# Mutating a minibinder against an archaeal RNA polymerase

The target is an archaeal DNA-directed RNA polymerase, or possibly one domain of it.

Target sequence: MYKLVTKEDTIRIPAEYIRKGQSLNQHIDRLAAEAFEGRFDDDNNFVLITSNHEPLGRGRLIHGDGAIYQSVRFDAVLFAMEDYEVVEGAVSEIHDFGAFVRIGPMEALLHKSQILEDQVDVNVGMEIIEGRQTGRNLQSGTPLRARIVSLSVNPSDPRQSKIGLTCKQAGLGAHAWLAEDRESGD

Starting binder sequence: RREDDDDDERDRLSKFFREFFERHKGDLSEDDFEIFEFLEHLLSGGASIEEVLDKFVVFLFRFLRRRREE

Here is the predicted structure of the unmutated complex.
């Protein structure tokens, strides 16, 4: 879920910026973006973009580091994920083990055992996963609704985060399947 | 109250869009400016914060992808 919040955190200002007689304001937006955007915050929310960066008080010099540490208040657009949350996404890739699914800024795994109650056949060459009895399928780009069943964020490298999904519950699956279920009363 | 919180969040989101637009205007296309005008219209017209954010994020992913390729 996307949300707008106000946050406070600290940026590192390299000493060479001070030595050149440059102002904090010339660098605060770029340094804050570099420090916070595209990373998880302390609450495991993914920071998409920041704005309205305001310095709070004086920076602190850390001896031996050659930098000033400056507290900053800013606004952020976050993507928040929680265990067992129902999410919307789209299939990004088809593999023999299942599908990768894009969920906001993140990529998650929908293992083939979690797609349908039906047994599935994976055709990697055709980039399709198909249920044997139902004929329901997933392809690259297929929009779907899933539940997060495992969530392990990686603050050091968000791309290494592990997000596991299921579609094997009522109200989950490809949007086309859900539309069929509404028509049949399922 | 909740209505006061919603008005405050709308004001922050409006300010957020204006500051984002000004900060990145050198990297924005004419189509991007039209999207920002659309977002401001939705916000002033009473669309939910969630809907406005969803529309903004669609634009944001296109914008970030374009910058990565450049």
């Amino acid at each position: 879920m996307y949300k707008l919040v106000t946050k406070e955190d600290t940026i590192r200002i390299p000493a060479e910026y001070i030595r050149k007689g440059q102002s904090l304001n010339q660098h605060i937006d770029r340094l804050a973006a570099e420090a916070f955007e595209g990373r998880f915050d302390d609450d495991n929310n993914f920071v998409l973009i920041t704005s309205n960066h305001e310095p709070l008080g004086r920076g602190r010099l850390i001896h031996g580091d050659g930098a000033i540490y400056q507290s900053v208040r800013f606004d952020a657009v976050l993507f928040a994920m929680e265990d067992y949350e129902v999410v919307e996404g789209a299939v990004s890739e088809i593999h023999d083990f299942g599908a990768f699914v894009r969920i906001g800024p993140m990529e998650a795994l929908l293992h083939k055992s979690q797609i349908l109650e039906d047994q599935v056949d994976v055709n990697v060459g055709m980039e399709i996963i198909e249920g044997r009895q139902t004929g329901r399928n997933l392809q690259s780009g297929t929009p779907l609704r899933a539940r997060i069943v495992s969530l392990s964020v990686n603050p050091s490298d968000p791309r290494q985060s592990k997000i596991g999904l299921t579609c094997k519950q009522a109200g989950l699956g490809a949007h086309a399947w859900l539309a069929e279920d509404r028509e049949s009363g399922d | 109250r909740r209505e006061d919180d919603d008005d405050d969040e709308r004001d922050r989101l409006s300010k957020f869009f204006r500051e984002f637009f000004e900060r990145h205007k050198g990297d924005l296309s004419e189509d991007d400016f039209e999207i920002f005008e659309f977002l401001e219209h939705l916000l002033s017209g009473g669309a939910s914060i969630e809907e406005v954010l969803d529309k903004f994020v669609v634009f944001l992913f296109r914008f970030l992808r374009r910058r990565r390729e450049e």

All structures and binding outcomes here come from computation rather than measurement.

## Phenylalanine 20 to leucine, leucine 53 to phenylalanine

With these two binder mutations, the candidate ranks about level with the starting design, which remains the parent sequence. In the binder's first helix, Leu20 covers target Ile49 as phenylalanine did. In its third helix, Phe53 keeps target Tyr2, Lys3 and Val77 and also reaches Leu4. Both positions stay hydrophobic, which may explain the tie.

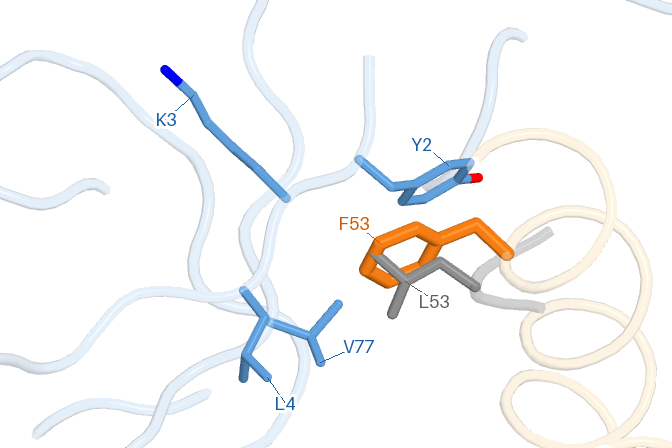
Binder leucine 53 to phenylalanine beside target Tyr2, Lys3, Leu4 and Val77, with the old side chain gray, the new one orange and target residues blue. Here and below, any dashes link polar atoms that lie close in one sampled model; the discussion ignores those that don't recur across predictions.

## Lysine 15 to valine, phenylalanine 61 to methionine

The ranking is essentially unchanged, and the parent stays. Lys15, in the first helix, only grazed target Asn52, and valine makes no lasting contact. In the third helix, Phe61 lay against target Leu48, Gly104 and Pro105, whereas methionine keeps just Pro105. A flexible nonpolar chain seems adequate here.

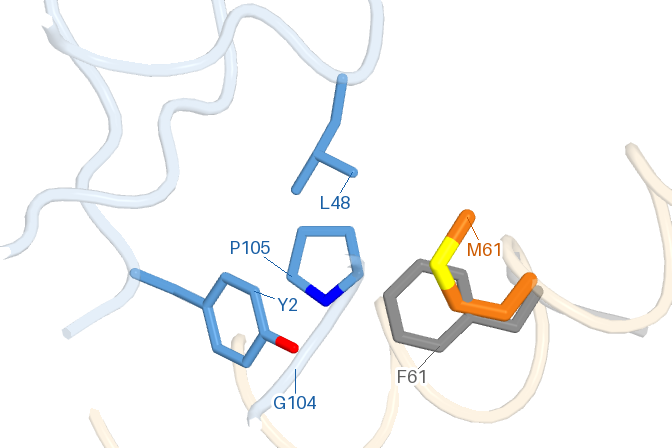
Phenylalanine 61 to methionine, with target Tyr2, Leu48, Gly104 and Pro105.

## Arginine 23 to aspartate, leucine 53 to phenylalanine

This candidate ranks worse and is dropped. From the first helix, Arg23 touched target Asp29, formed a salt bridge with Glu37 and hydrogen-bonded to the Thr50 backbone. Short, acidic aspartate loses these contacts, although binder Arg67 picks up Glu37. Phe53 again reaches target Leu4 and was tolerated earlier, so suspicion falls on the loss of arginine.

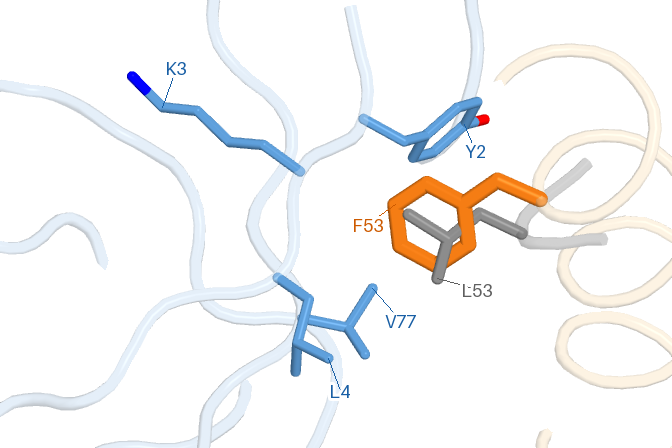
Leucine 53 to phenylalanine, with target Tyr2, Lys3, Leu4 and Val77.

## Leucine 13 to phenylalanine, glutamate 19 to serine

These first-helix mutations rank alongside the parent sequence and are not kept. Phe13 rests on target Leu4, as leucine did. Glu19 leaned against target Asn52, while the serine hydrogen-bonds to Ser51 and Asn52. The new bonds bring no evident gain, perhaps because they merely replace bonds to water.

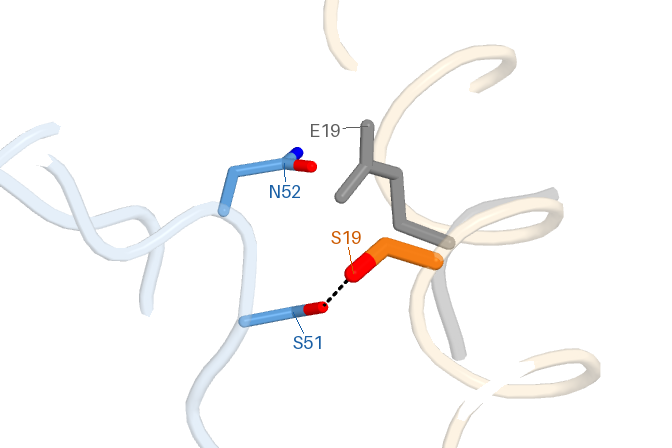
Glutamate 19 to serine, with target Ser51 and Asn52.

## Phenylalanine 20 to tyrosine, leucine 60 to isoleucine

The pair ranks worse and is discarded. Tyr20 gives up target Ile49 and only brushes Ser51, while Ile60, in the third helix, keeps leucine's contact with Ile49. The tyrosine hydroxyl may suit this nonpolar patch poorly, though the branching of isoleucine could also matter.

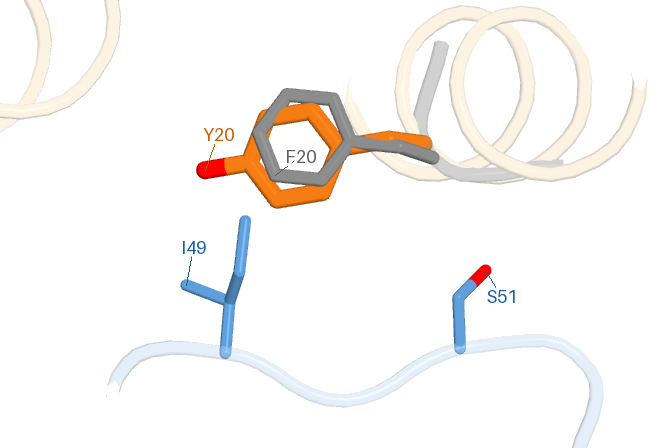
Phenylalanine 20 to tyrosine, with target Ile49 and Ser51.

## Arginine 23 to phenylalanine, valine 57 to methionine

Ranking far worse, this candidate is rejected. It has no reliably predicted placement on the target, so its contacts cannot be read. Phenylalanine cannot supply arginine's salt bridge or hydrogen bond, and methionine may be too long where Val57, in the third helix, met target Tyr2.

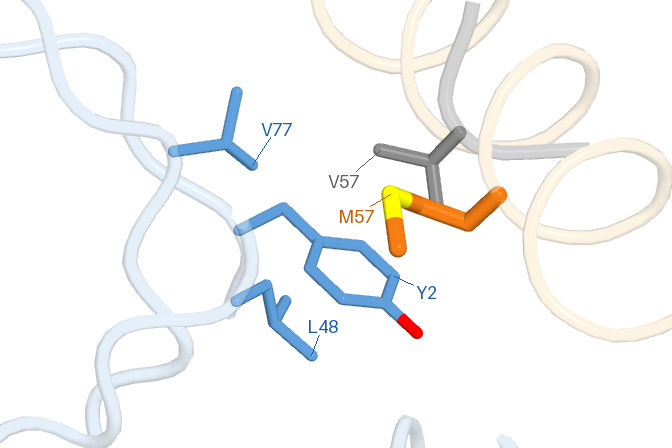
Valine 57 to methionine, with target Tyr2, Leu48 and Val77.

## Arginine 23 to asparagine, phenylalanine 61 to histidine

The candidate ranks worse, leaving the parent in place. Asn23 loses target Glu37 and Thr50 and merely skims Ser51. His61 retains only target Pro105, as the tolerated methionine did. Position 23 appears to need reach and positive charge, although histidine's polarity may add to the cost.

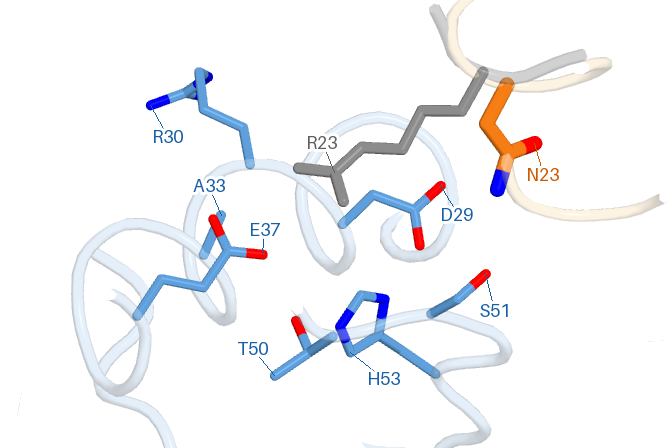
Arginine 23 to asparagine, with target residues including Asp29, Glu37, Thr50 and Ser51.

## Arginine 12 to lysine, leucine 53 to glycine

This combination ranks worse and is set aside. Lys12, in the first helix, settles against target Leu4, which arginine only grazed. Glycine, however, gives up leucine's packing against target Tyr2, Lys3 and Val77, and it tends to destabilize helices. The binder shifts, with Leu13 leaving target Leu4 and Phe20 leaving Ile49, suggesting that position 53 helps seat it.

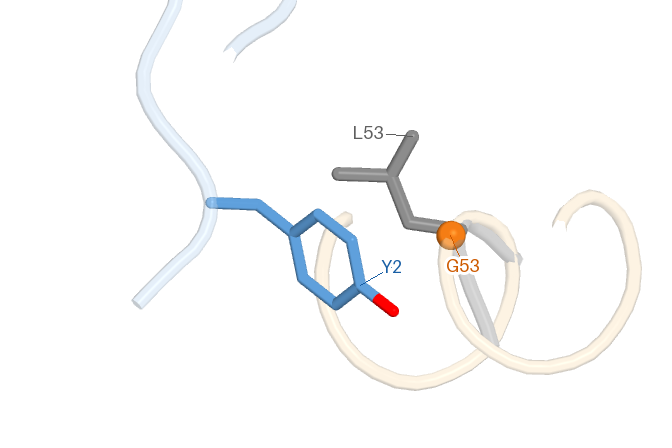
Leucine 53 to glycine near target Tyr2, with the old binder superimposed on the new pose.

## Phenylalanine 20 to tyrosine, phenylalanine 56 to leucine

The result ranks far worse and is not retained. No trustworthy bound arrangement emerges. In the parent, both rings touch target Ile49, and Phe56, in the third helix, also meets Val77. Adding a hydroxyl to one while shrinking the other plausibly disrupts this hydrophobic cluster.

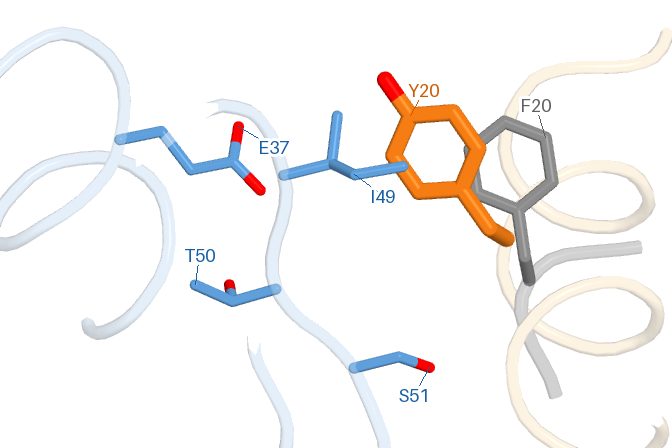
Phenylalanine 20 to tyrosine, with target Glu37, Ile49, Thr50 and Ser51.

## Leucine 60 to isoleucine, leucine 64 to methionine

These third-helix mutations rank worse, so the parent stands. Position 60 moves from target Ile49 to Leu48, and Met64 just brushes Ile49 where leucine had no stable contact. The contacts explain little, but both candidates with Ile60 rank worse, possibly because its branching suits a helix less well.

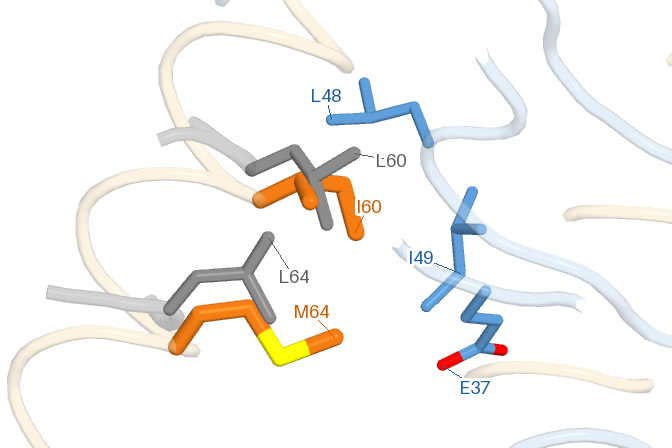
Leucine 60 to isoleucine and leucine 64 to methionine, with target Glu37, Leu48 and Ile49.

## Leucine 53 to phenylalanine, phenylalanine 61 to tryptophan

This candidate ranks far worse and goes no further. Its position on the target is uncertain. Since Phe53 was tolerated in another pairing, tryptophan may be too bulky beside target Leu48, Gly104 and Pro105, or the two enlargements may be incompatible.

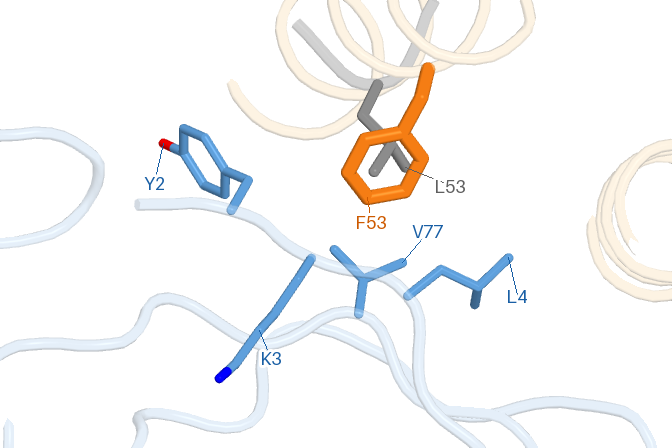
Leucine 53 to phenylalanine, with target Tyr2, Lys3, Leu4 and Val77.

## Arginine 12 to methionine, phenylalanine 16 to leucine

This candidate ranks better and becomes the parent sequence. Met12 lies against target Leu4, Val5 and Asp75, which arginine only skimmed. One helical turn along, Leu16 keeps target Ile49, Thr50, Ser51 and Asp75, losing Leu4 and Val77 but gaining Ala76. Binder Glu19 now hydrogen-bonds to the target's Asn52 backbone. The two nonpolar chains may fit these strands more closely, but their contributions cannot be separated.

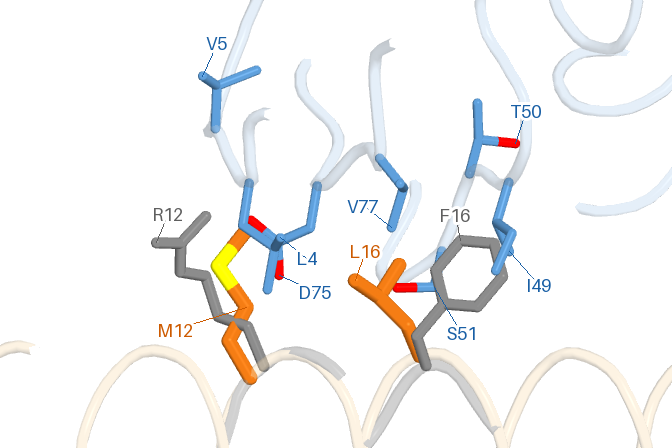
Arginine 12 to methionine and phenylalanine 16 to leucine near target Leu4, Val5, Ile49 and Asp75, with the old binder superimposed on the new pose.

## Phenylalanine 20 to leucine, aspartate 54 to glutamate

Against the new parent, the pair ranks worse and is dropped. Leu20 still touches target Ile49, but Glu54, in the third helix, loses aspartate's packing and hydrogen bond with target Tyr2. The binder shifts, and Glu19 loses its backbone hydrogen bond. Leu20 was tolerated before, which points tentatively to glutamate's extra length.

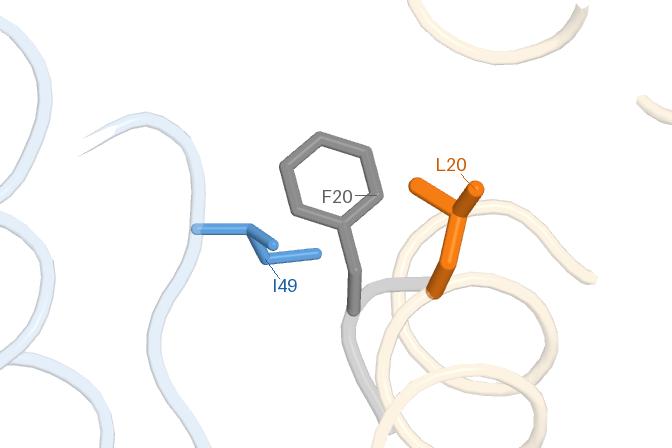
Phenylalanine 20 to leucine, with target Ile49.

## Leucine 53 to isoleucine, glutamate 70 to glutamine

The candidate ranks far better, and both mutations enter the parent sequence. Ile53 keeps target Tyr2 and Val77 and adds Leu4. Binder Asp54 gains a salt bridge with target Arg102, and Phe61 gains Leu48. Position 70, at the binder's tail, makes no lasting contact either way, so isoleucine is the likelier cause, though it is not tested alone. Phe53 also reached Leu4 without benefit, suggesting that shape matters.

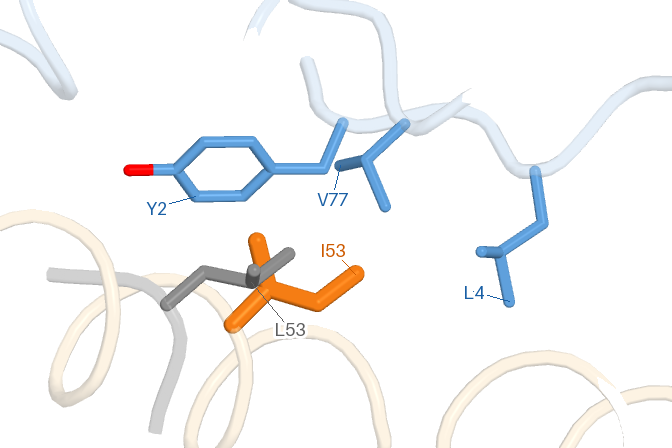
Leucine 53 to isoleucine, with target Tyr2, Leu4 and Val77.

## Glutamate 50 to isoleucine, valine 57 to asparagine

These third-helix mutations rank worse and are discarded. Ile50 rests against target Tyr2, which glutamate only brushed. Asn57 keeps target Leu48 and Pro105 and hydrogen-bonds to the Gly104 backbone, but loses Tyr2. Binder Phe61 also leaves target Phe46, Leu48 and Pro105. The new bond apparently cannot repay the lost hydrophobic contact.

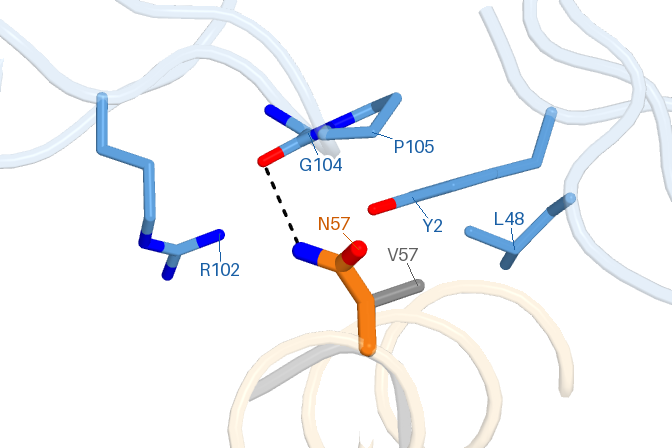
Valine 57 to asparagine, with target Tyr2, Leu48, Arg102, Gly104 and Pro105.

## Isoleucine 49 to lysine, isoleucine 53 to leucine

The candidate ranks far worse, and the parent is kept. Leu53 loses target Leu4, and binder Asp54 loses its salt bridge to Arg102, undoing the earlier gains in contact. Binder position 49, in the third helix, hardly meets the target with either side chain, although lysine could disturb the binder's own packing.

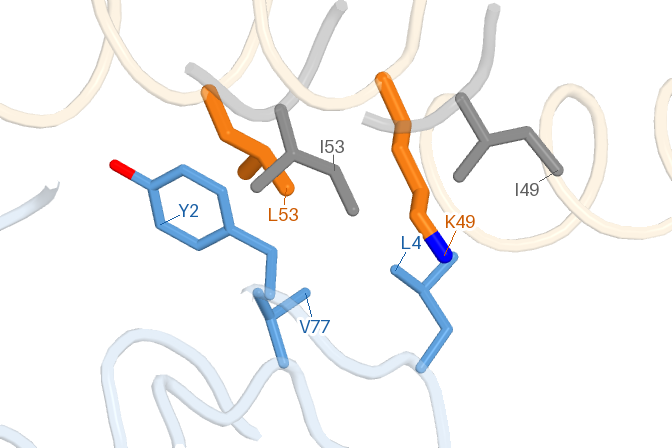
Isoleucine 49 to lysine and isoleucine 53 to leucine, with target Tyr2, Leu4 and Val77.

## Isoleucine 49 to asparagine, valine 57 to phenylalanine

This pair ranks far worse and is rejected. No dependable complex is predicted. Phenylalanine may overfill the space that valine occupies among target Tyr2, Leu48 and Pro105. Asparagine, polar and a poor helix former, could also unsettle the binder at position 49, where isoleucine only grazed target Leu4.

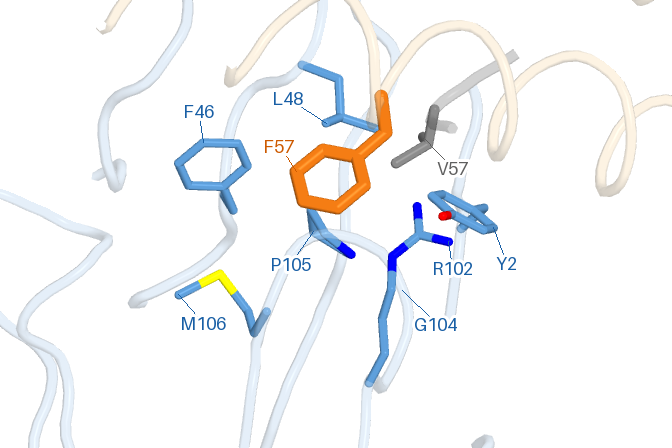
Valine 57 to phenylalanine, with target residues including Tyr2, Phe46, Leu48 and Pro105.

## Aspartate 8 to glutamate, arginine 68 to alanine

The ranking holds about steady, and the parent is unchanged. Position 8 in the first helix and position 68 in the third have no persistent target contact before or after, which fits the neutral result.

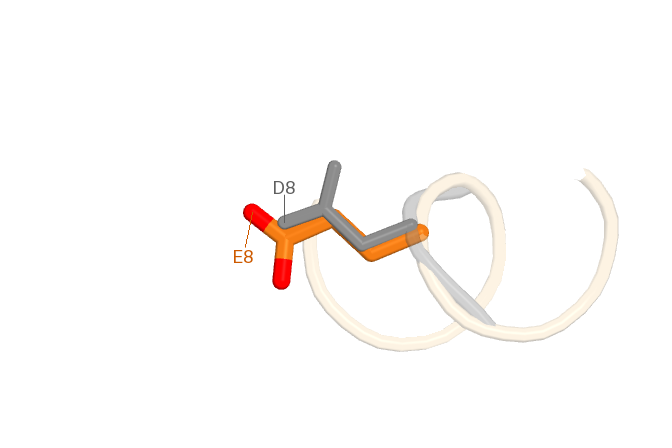
Aspartate 8 to glutamate, with no target residue close enough to draw.

## The resulting design and what the target wants

The best design carries arginine 12 to methionine, phenylalanine 16 to leucine, leucine 53 to isoleucine and glutamate 70 to glutamine. It ranks far better than the start, and its interface is predicted with confidence.

Final binder sequence: RREDDDDDERDMLSKLFREFFERHKGDLSEDDFEIFEFLEHLLSGGASIEEVIDKFVVFLFRFLRRRREQ

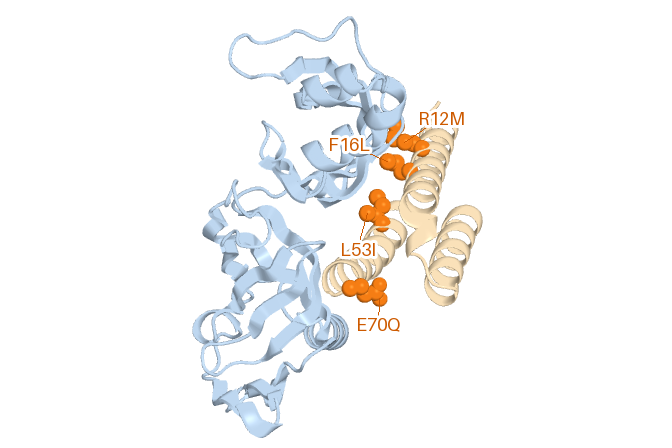
The final complex, with the target pale blue, the binder pale orange and side chains that differ from the start as orange spheres.

The predictions favor closely fitting hydrophobic side chains across the target's strands. In the binder's first helix, Met12 and Leu13 cover target Leu4, while Leu16 and Phe20 cover target Ile49. In the third helix, Ile53 meets target Tyr2, Leu4 and Val77, and Phe56 meets Ile49. Compact Val57 and aromatic Phe61 share target Leu48 and Pro105.

Around this core, the predictions favor a long, positive Arg23 for target Glu37 and the Thr50 backbone, and a short, acidic Asp54 for target Tyr2 and Arg102.

Because the mutations come in pairs, the warnings are inferences. The predictions disfavor replacing binder Arg23 or lengthening Asp54, and placing tyrosine at 20, polar residues at 49, glycine at 53, larger or polar residues at 57, isoleucine at 60 or tryptophan at 61.